Designing a minibinder against a bdelloid F5/8 type C domain

Our target is an F5/8 type C domain-containing protein from Bdelloidea.

Here is the target sequence: MTLTESNAFVSMTSSADQDYPPSNILDPNDKVFWMTTGLYPQEFIITFKEPIEFRQIRFVTTNVKRFVMFTTSNQEPKNFETILEKTLSNNENNLQVTDFTLDRSIDVRYLKCVILAAYDSFSSVHSLKFDAENSRTGKKY

And here is the starting binder: PKEMTFEKEVPADGPPEEVAEYEIKKLPRKLKNLHGMNARVLDYEVEPVEKDGKPWYRIRTVLEVSQ

The predicted pose of the binder on its target:
Amino acid sequence: MTLTESNAFVSMTSSADQDYPPSNILDPNDKVFWMTTGLYPQEFIITFKEPIEFRQIRFVTTNVKRFVMFTTSNQEPKNFETILEKTLSNNENNLQVTDFTLDRSIDVRYLKCVILAAYDSFSSVHSLKFDAENSRTGKKY
Amino acid sequence: PKEMTFEKEVPADGPPEEVAEYEIKKLPRKLKNLHGMNARVLDYEVEPVEKDGKPWYRIRTVLEVSQ
């Protein structure tokens, strides 16, 4: 799945370093990443220009201890509902890969991820990918 | 190279300098191992804070980072 500038972008983050910007979360190159700077919680919001429908997520991170994902299909980024909350193992020198399948497909215009806690002063987010389809047309991304 | 600042809060389970130095020494190694960054600690500050009614330290660390 490709969530490029054509349909998706990171519209808000709690912190950003110019060399490791939040746009890297959606970059197809898994070697780039967004790095958090500052205290927890840390968060980002993805805006979909046209709503998507998805059921499966792959989330790739480092040093994350606990996170929550919220979504909403509202026209504005409000009234978020929790879709996933997990505590991750401390993989120390390795990436953390979270594969998750929802009970049913959901429609999303905004996704908010909140990193509640980490194992050190920084976390990184290397990718967030979906089995996404355009909710209106059924186009697979 | 550039400067980056990181913050962490940890329980105040000892003298502030000892607790801070234990925590900050991990940062260059983690950045190198996870992201291939070369980093060294330039400075740090420790501030006592209260979190959930208990004593904690807020540690702010300034690193010099290059790749």
């Amino acid at each position: 799945m490709t969530l490029t500038e054509s349909n998706a972008f990171v519209s808000m983050t709690s912190s950003a370093d110019q060399d490791y910007p939040p746009s890297n979360i959606l970059d197809p190159n898994d070697k780039v990443f967004w790095m958090t700077t500052g205290l927890y919680p840390q968060e980002f919001i993805i805006t979909f220009k046209e709503p998507i429908e998805f059921r499966q997520i792959r989330f790739v991170t480092t040093n994350v201890k606990r996170f929550v994902m919220f979504t909403t299909s509202n026209q504005e980024p409000k009234n978020f509902e929790t879709i996933l909350e997990k505590t991750l193992s401390n993989n120390e020198n390795n990436l953390q890969v979270t594969d998750f399948t929802l009970d049913r497909s959901i429609d999303v215009r905004y996704l908010k991820c909140v990193i509640l806690a980490a194992y050190d002063s920084f976390s990184s987010v290397h990718s967030l990918k979906f089995d996404a389809e355009n909710s209106r047309t059924g186009k697979k991304y | 190279p550039k400067e980056m600042t990181f913050e962490k809060e940890v329980p105040a389970d000892g003298p502030p300098e000892e607790v801070a130095e234990y925590e900050i020494k991990k940062l260059p190694r983690k950045l190198k191992n996870l992201h291939g960054m070369n980093a060294r600690v330039l400075d740090y500050e420790v501030e006592p804070v209260e979190k959930d009614g208990k004593p904690w330290y807020r540690i702010r660390t300034v690193l010099e980072v290059s790749q």

Every structure and outcome that follows is a computed prediction, and none has been measured in the laboratory.

We begin with the binder replacement Lys8→Asn, which is expected to leave binding about as it is. Lys8, on the first strand, forms a salt bridge with target Asp120, while asparagine touches only target Ser121. That bridge seems dispensable here, and the starting design remains the current lead.

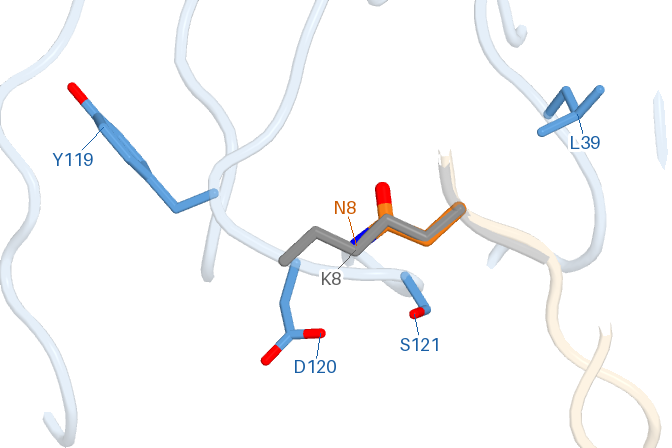
Binder Lys8→Asn, with the old side chain in gray, the new one in orange, and target residues including Asp120 and Ser121 in blue. Each close-up shows one of several predicted models, with close polar atoms joined by dashes; the description keeps to bonds found in a majority of the models.

Relative to the current lead, Met4→Glu with Arg58→Met makes the predicted interaction weaker. Met4, on the first strand, rests against target Asp17 and Tyr20; glutamate instead puts a negative charge beside that aspartate. Binder position 58 touches target Leu39 either way. Repulsion is a plausible cause, though we cannot separate the two replacements, and neither is kept.

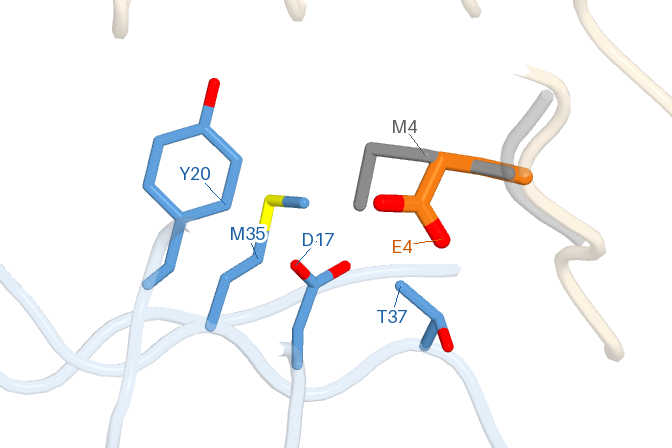
Binder Met4→Glu, with target Asp17 and Tyr20.

In silico, Arg58→Ile should not appreciably alter affinity. Both side chains reach from the third strand to target Leu39, so that contact apparently needs no positive charge. The current lead stays.

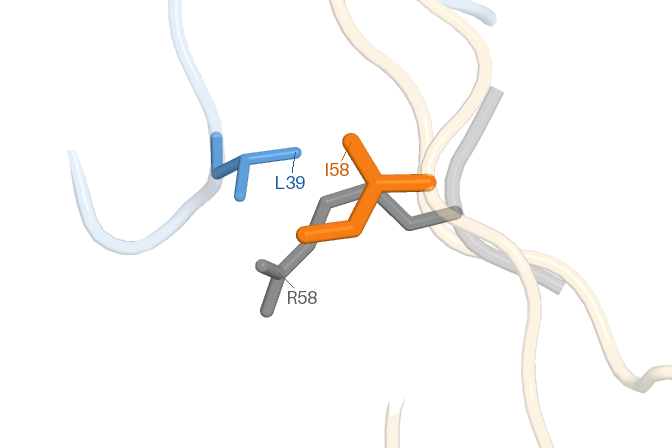
Binder Arg58→Ile, with target Leu39.

The variant carrying Leu27→Lys and Met37→Trp is predicted to grip less tightly. On the binder's helix, Leu27 lies against target Ser121 and Phe122. Lysine leaves that ring, hydrogen-bonds to the serine and pairs with target Asp120, which loses its bridge to binder Lys8. In a binder loop, tryptophan meets target Tyr20, Phe33 and Met35, as methionine does. Either lost nonpolar contact or added bulk could be responsible, and we drop both replacements.

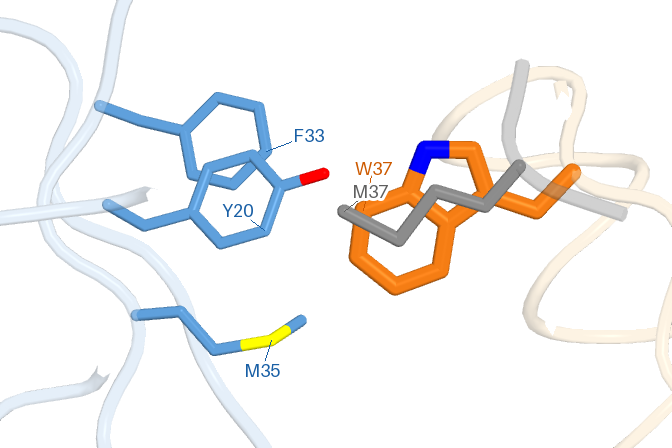
Binder Met37→Trp, with target Tyr20, Phe33 and Met35.

Glu7→Leu together with Lys8→His is expected to weaken binding. Glu7, on the first strand, touches target Leu39; leucine also reaches target Gly38, and its backbone pairs with that of target Thr37. Histidine, however, loses target Asp120, and binder Asn33 loses its hydrogen bond to target Asn93. The losses may outweigh the gains, and the pair is set aside.

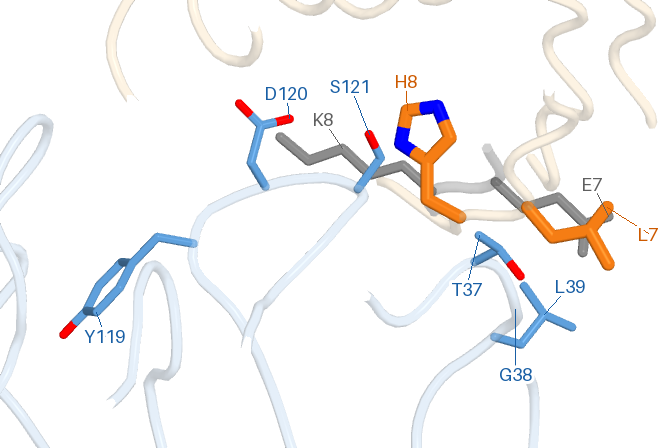
Binder Glu7→Leu and Lys8→His, with target Thr37, Gly38, Leu39, Asp120 and Ser121.

Compared with the current lead, Lys30→Arg makes the modelled interaction stronger. From the helix, lysine pairs with target Asp120 and lies against Phe122. Arginine keeps both, adds a salt bridge to target Glu92, hydrogen-bonds to target Asn63 and Asn90, and touches target Tyr119. Its broad guanidinium group can serve several partners at once, which probably suits these polar, acidic loops. This variant becomes the current lead.

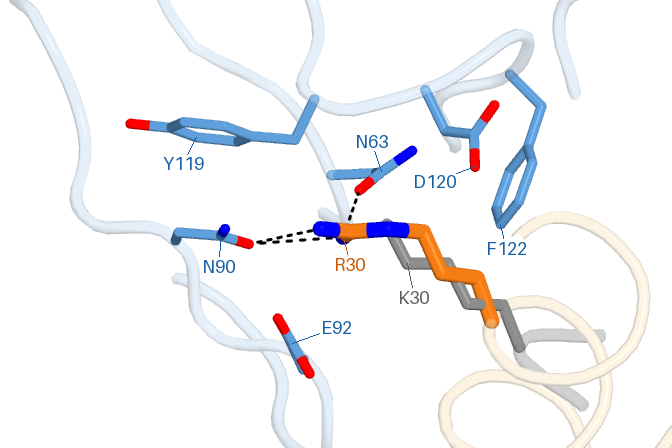
Binder Lys30→Arg, with target Asn63, Asn90, Glu92 and Asp120.

By computation, Glu7→Leu with Val41→Leu should raise affinity. Leu7 again adds contact with target Gly38 and backbone pairing with Thr37, and the backbone of binder Thr5 now bonds to that threonine too. Binder position 41, on the second strand, has no lasting target contact before or after. A better-seated first strand is a reasonable explanation, but neither replacement is tested alone. We carry both forward.

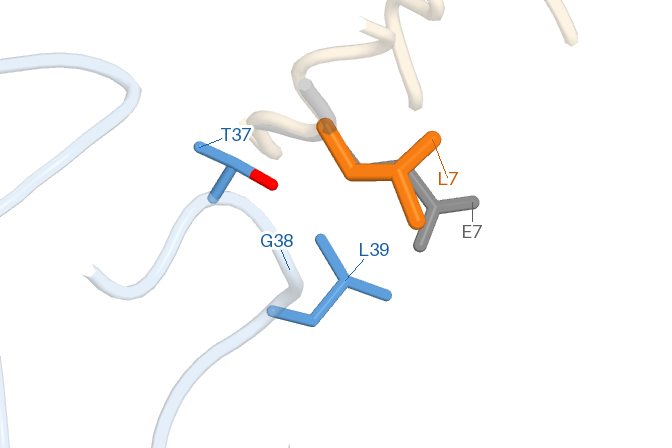
Binder Glu7→Leu, with target Thr37, Gly38 and Leu39.

The Met4→Asn form of the binder is predicted to hold the target far less tightly. It exchanges packing against target Tyr20 for a hydrogen bond to target Asp17, and binder Leu34 and His35 lose contacts too. Together with the earlier glutamate, this suggests that the tyrosine ring favors a nonpolar neighbor. We keep methionine.

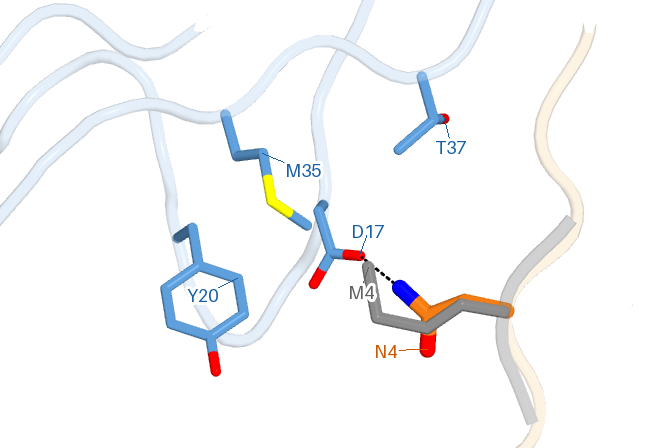
Binder Met4→Asn, with target Asp17 and Tyr20.

Lys2→Met is expected to reduce binding. Early in the first strand, Lys2 forms salt bridges with target Asp17 and Asp19. Methionine touches target Asp19 and Tyr20 but offers no charge, which this acidic patch appears to prefer. Lysine stays.

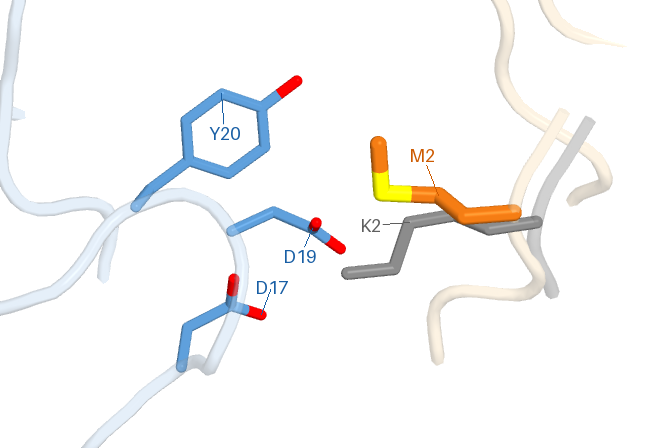
Binder Lys2→Met, with target Asp17, Asp19 and Tyr20.

Against the current lead, Lys8→Tyr with Gln67→Ile makes the computed interaction weaker. Tyrosine gives up the salt bridge to target Asp120, hydrogen-bonds to the target backbone at Ala118 and Asp120, and touches target Tyr40 and Ser121. The binder's last residue only grazes target Tyr20 in either form. Meanwhile binder Arg30 loses its bridge to target Glu92, and binder Thr5 its bond to target Thr37. Those losses may outweigh the new contacts, and neither replacement is kept.

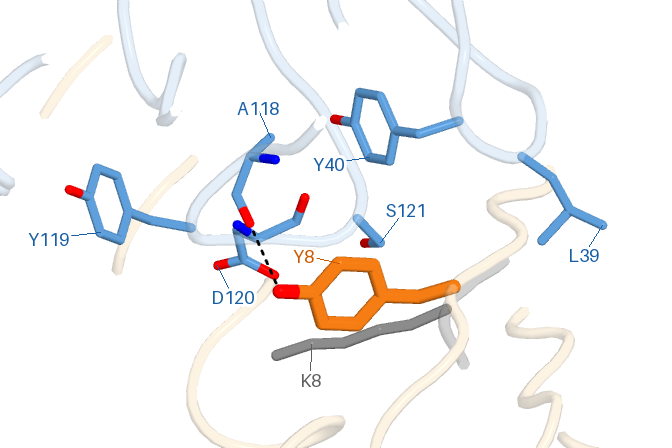
Binder Lys8→Tyr, with target Tyr40, Ala118, Asp120 and Ser121.

In silico, Leu31→Ile should lower affinity sharply. Both isomers touch target Phe122 from the helix, so that contact alone does not explain it. Nearby, binder Arg30 loses its bridge to target Glu92, and binder His35 its hydrogen bonds to target Thr62 and Ser124. Isoleucine branches closer to the backbone and may shift how the helix sits. We keep leucine.

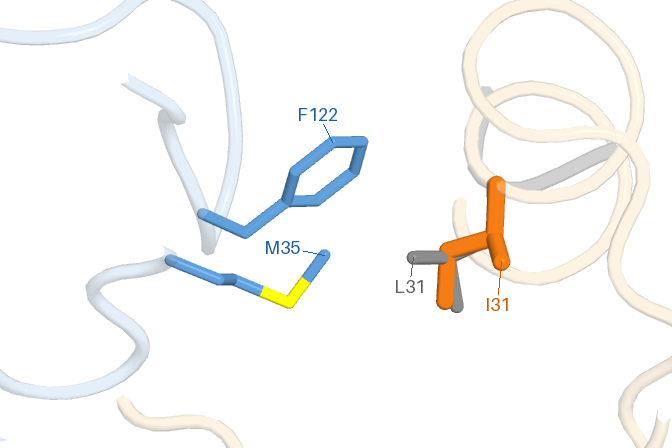
Binder Leu31→Ile, with target Met35 and Phe122.

The Arg30→His variant is modelled to grip less tightly. Histidine still touches target Asp120 and Phe122 and hydrogen-bonds to the aspartate, but both salt bridges go, along with the bonds to target Asn63 and Asn90. A shorter, mostly neutral side chain probably cannot span these loops, so arginine stays.

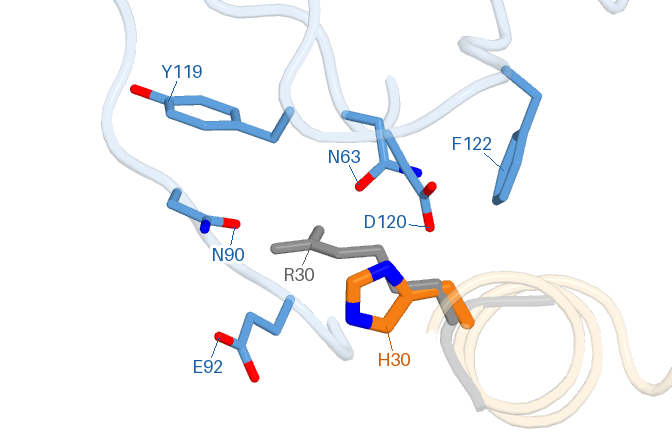
Binder Arg30→His, with target Asn63, Asn90, Glu92, Asp120 and Phe122.

Leu7→Phe with Leu31→Ile is expected to weaken binding greatly. Phenylalanine reproduces leucine's contacts with target Thr37, Gly38 and Leu39, and isoleucine still meets target Phe122, but binder Arg30 loses its bonds to target Asn90 and Glu92. Ile31 alone already carries a large predicted penalty, so we learn little about Phe7. Both are dropped.

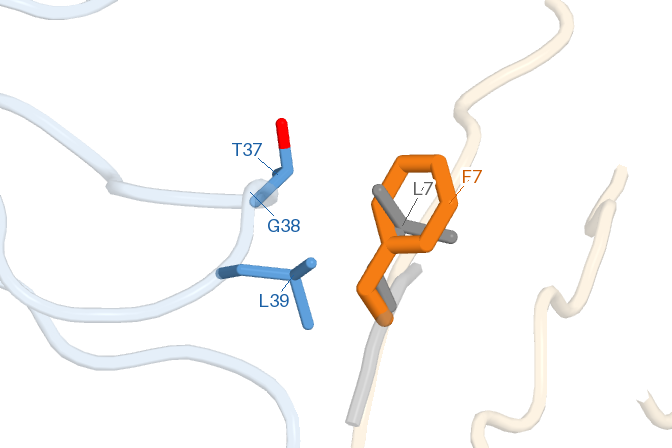
Binder Leu7→Phe, with target Thr37, Gly38 and Leu39.

Relative to the current lead, Lys8→Asn with Arg30→Lys gives a weaker predicted interaction. Asn8 trades target Asp120 for Ser121. Lys30 holds on to target Asn63, Asp120 and Phe122 but loses Asn90 and Glu92. Given the earlier single replacements, losing arginine is the likelier cause. The current lead stands.

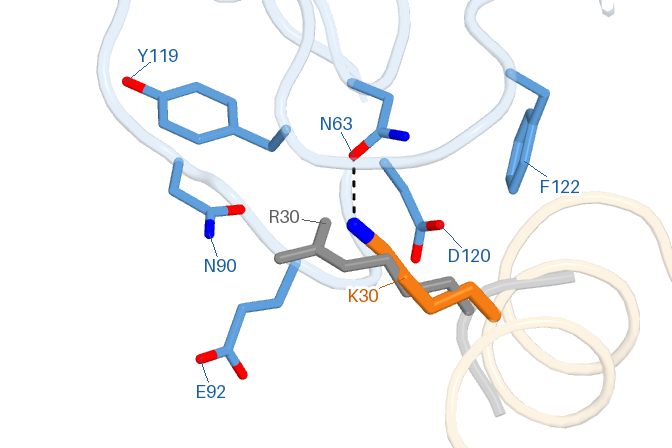
Binder Arg30→Lys, with target Asn63, Asn90, Glu92 and Asp120.

In the model, Phe6→Gln should lower affinity substantially. Phe6, in the middle of the first strand, lies against target Thr37, Ser121 and Phe122. Glutamine keeps the latter two and bonds to the backbone of target Thr36, but binder Thr5 and Leu7 both lose their backbone bonds to target Thr37, and binder Met4 leaves target Tyr20. The ring seems to hold the strand in position, and we keep it.

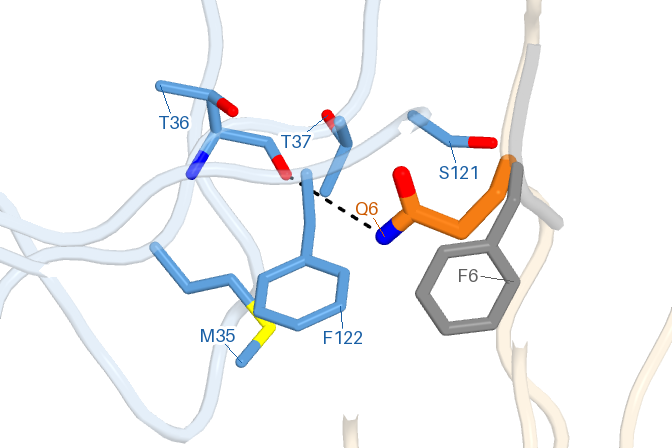
Binder Phe6→Gln, with target Thr36, Thr37, Ser121 and Phe122.

The Lys8→Arg form of the binder is predicted to grip more tightly. In place of lysine's salt bridge, arginine hydrogen-bonds to the target backbone at Ala118 and Asp120 and adds contact with Ser121. Binder Lys26 also engages target Tyr119 and Asp120, although binder Glu23 brings a like charge near that aspartate. Tyrosine makes those backbone bonds too, so arginine's advantage may lie in making them while staying positive and sparing the contacts of binder Thr5 and Arg30. We keep this replacement.

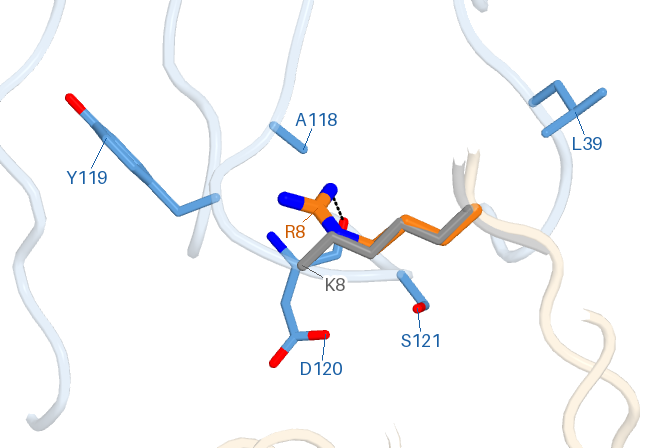
Binder Lys8→Arg, with target Ala118, Tyr119, Asp120 and Ser121.

That gives us the best design overall, which carries Glu7→Leu, Lys8→Arg, Lys30→Arg and Val41→Leu. It is predicted to bind far better than the starting design, and its interface is modelled with confidence.

Here is its sequence: PKEMTFLREVPADGPPEEVAEYEIKKLPRRLKNLHGMNARLLDYEVEPVEKDGKPWYRIRTVLEVSQ

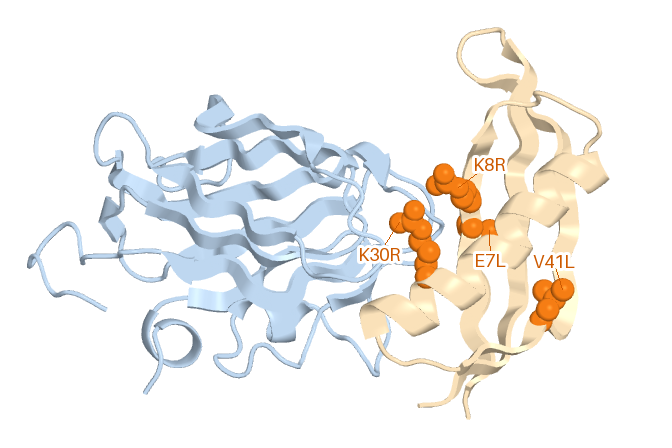
The whole final complex, with the target in pale blue, the binder in pale orange, and side chains that differ from the start as orange spheres.

So what does this target want from a binder? Along the first strand, the predictions favor a positive residue at position 2 for target Asp17 and Asp19, nonpolar methionine at 4 for target Tyr20, and phenylalanine at 6 for target Thr37 and Phe122. They also favor leucine at 7, supported in combination with leucine at 41, and arginine at 8 for the target loop around Asp120.

On the helix, they favor arginine at 30, spanning target Glu92 and Asp120, and leucine at 31 against target Phe122. Binder Leu27, Leu34 and His35 also surround that ring, and binder Met37 covers target Tyr20, Phe33 and Met35, though none of those binder positions is tested alone.

The predictions argue against polar side chains at binder positions 4 and 6, removing the charge at 2, shortening the side chain at 30, and isoleucine at 31. Here, a new hydrogen bond is a poor trade when it costs the packing that appears to hold the strand and helix in place.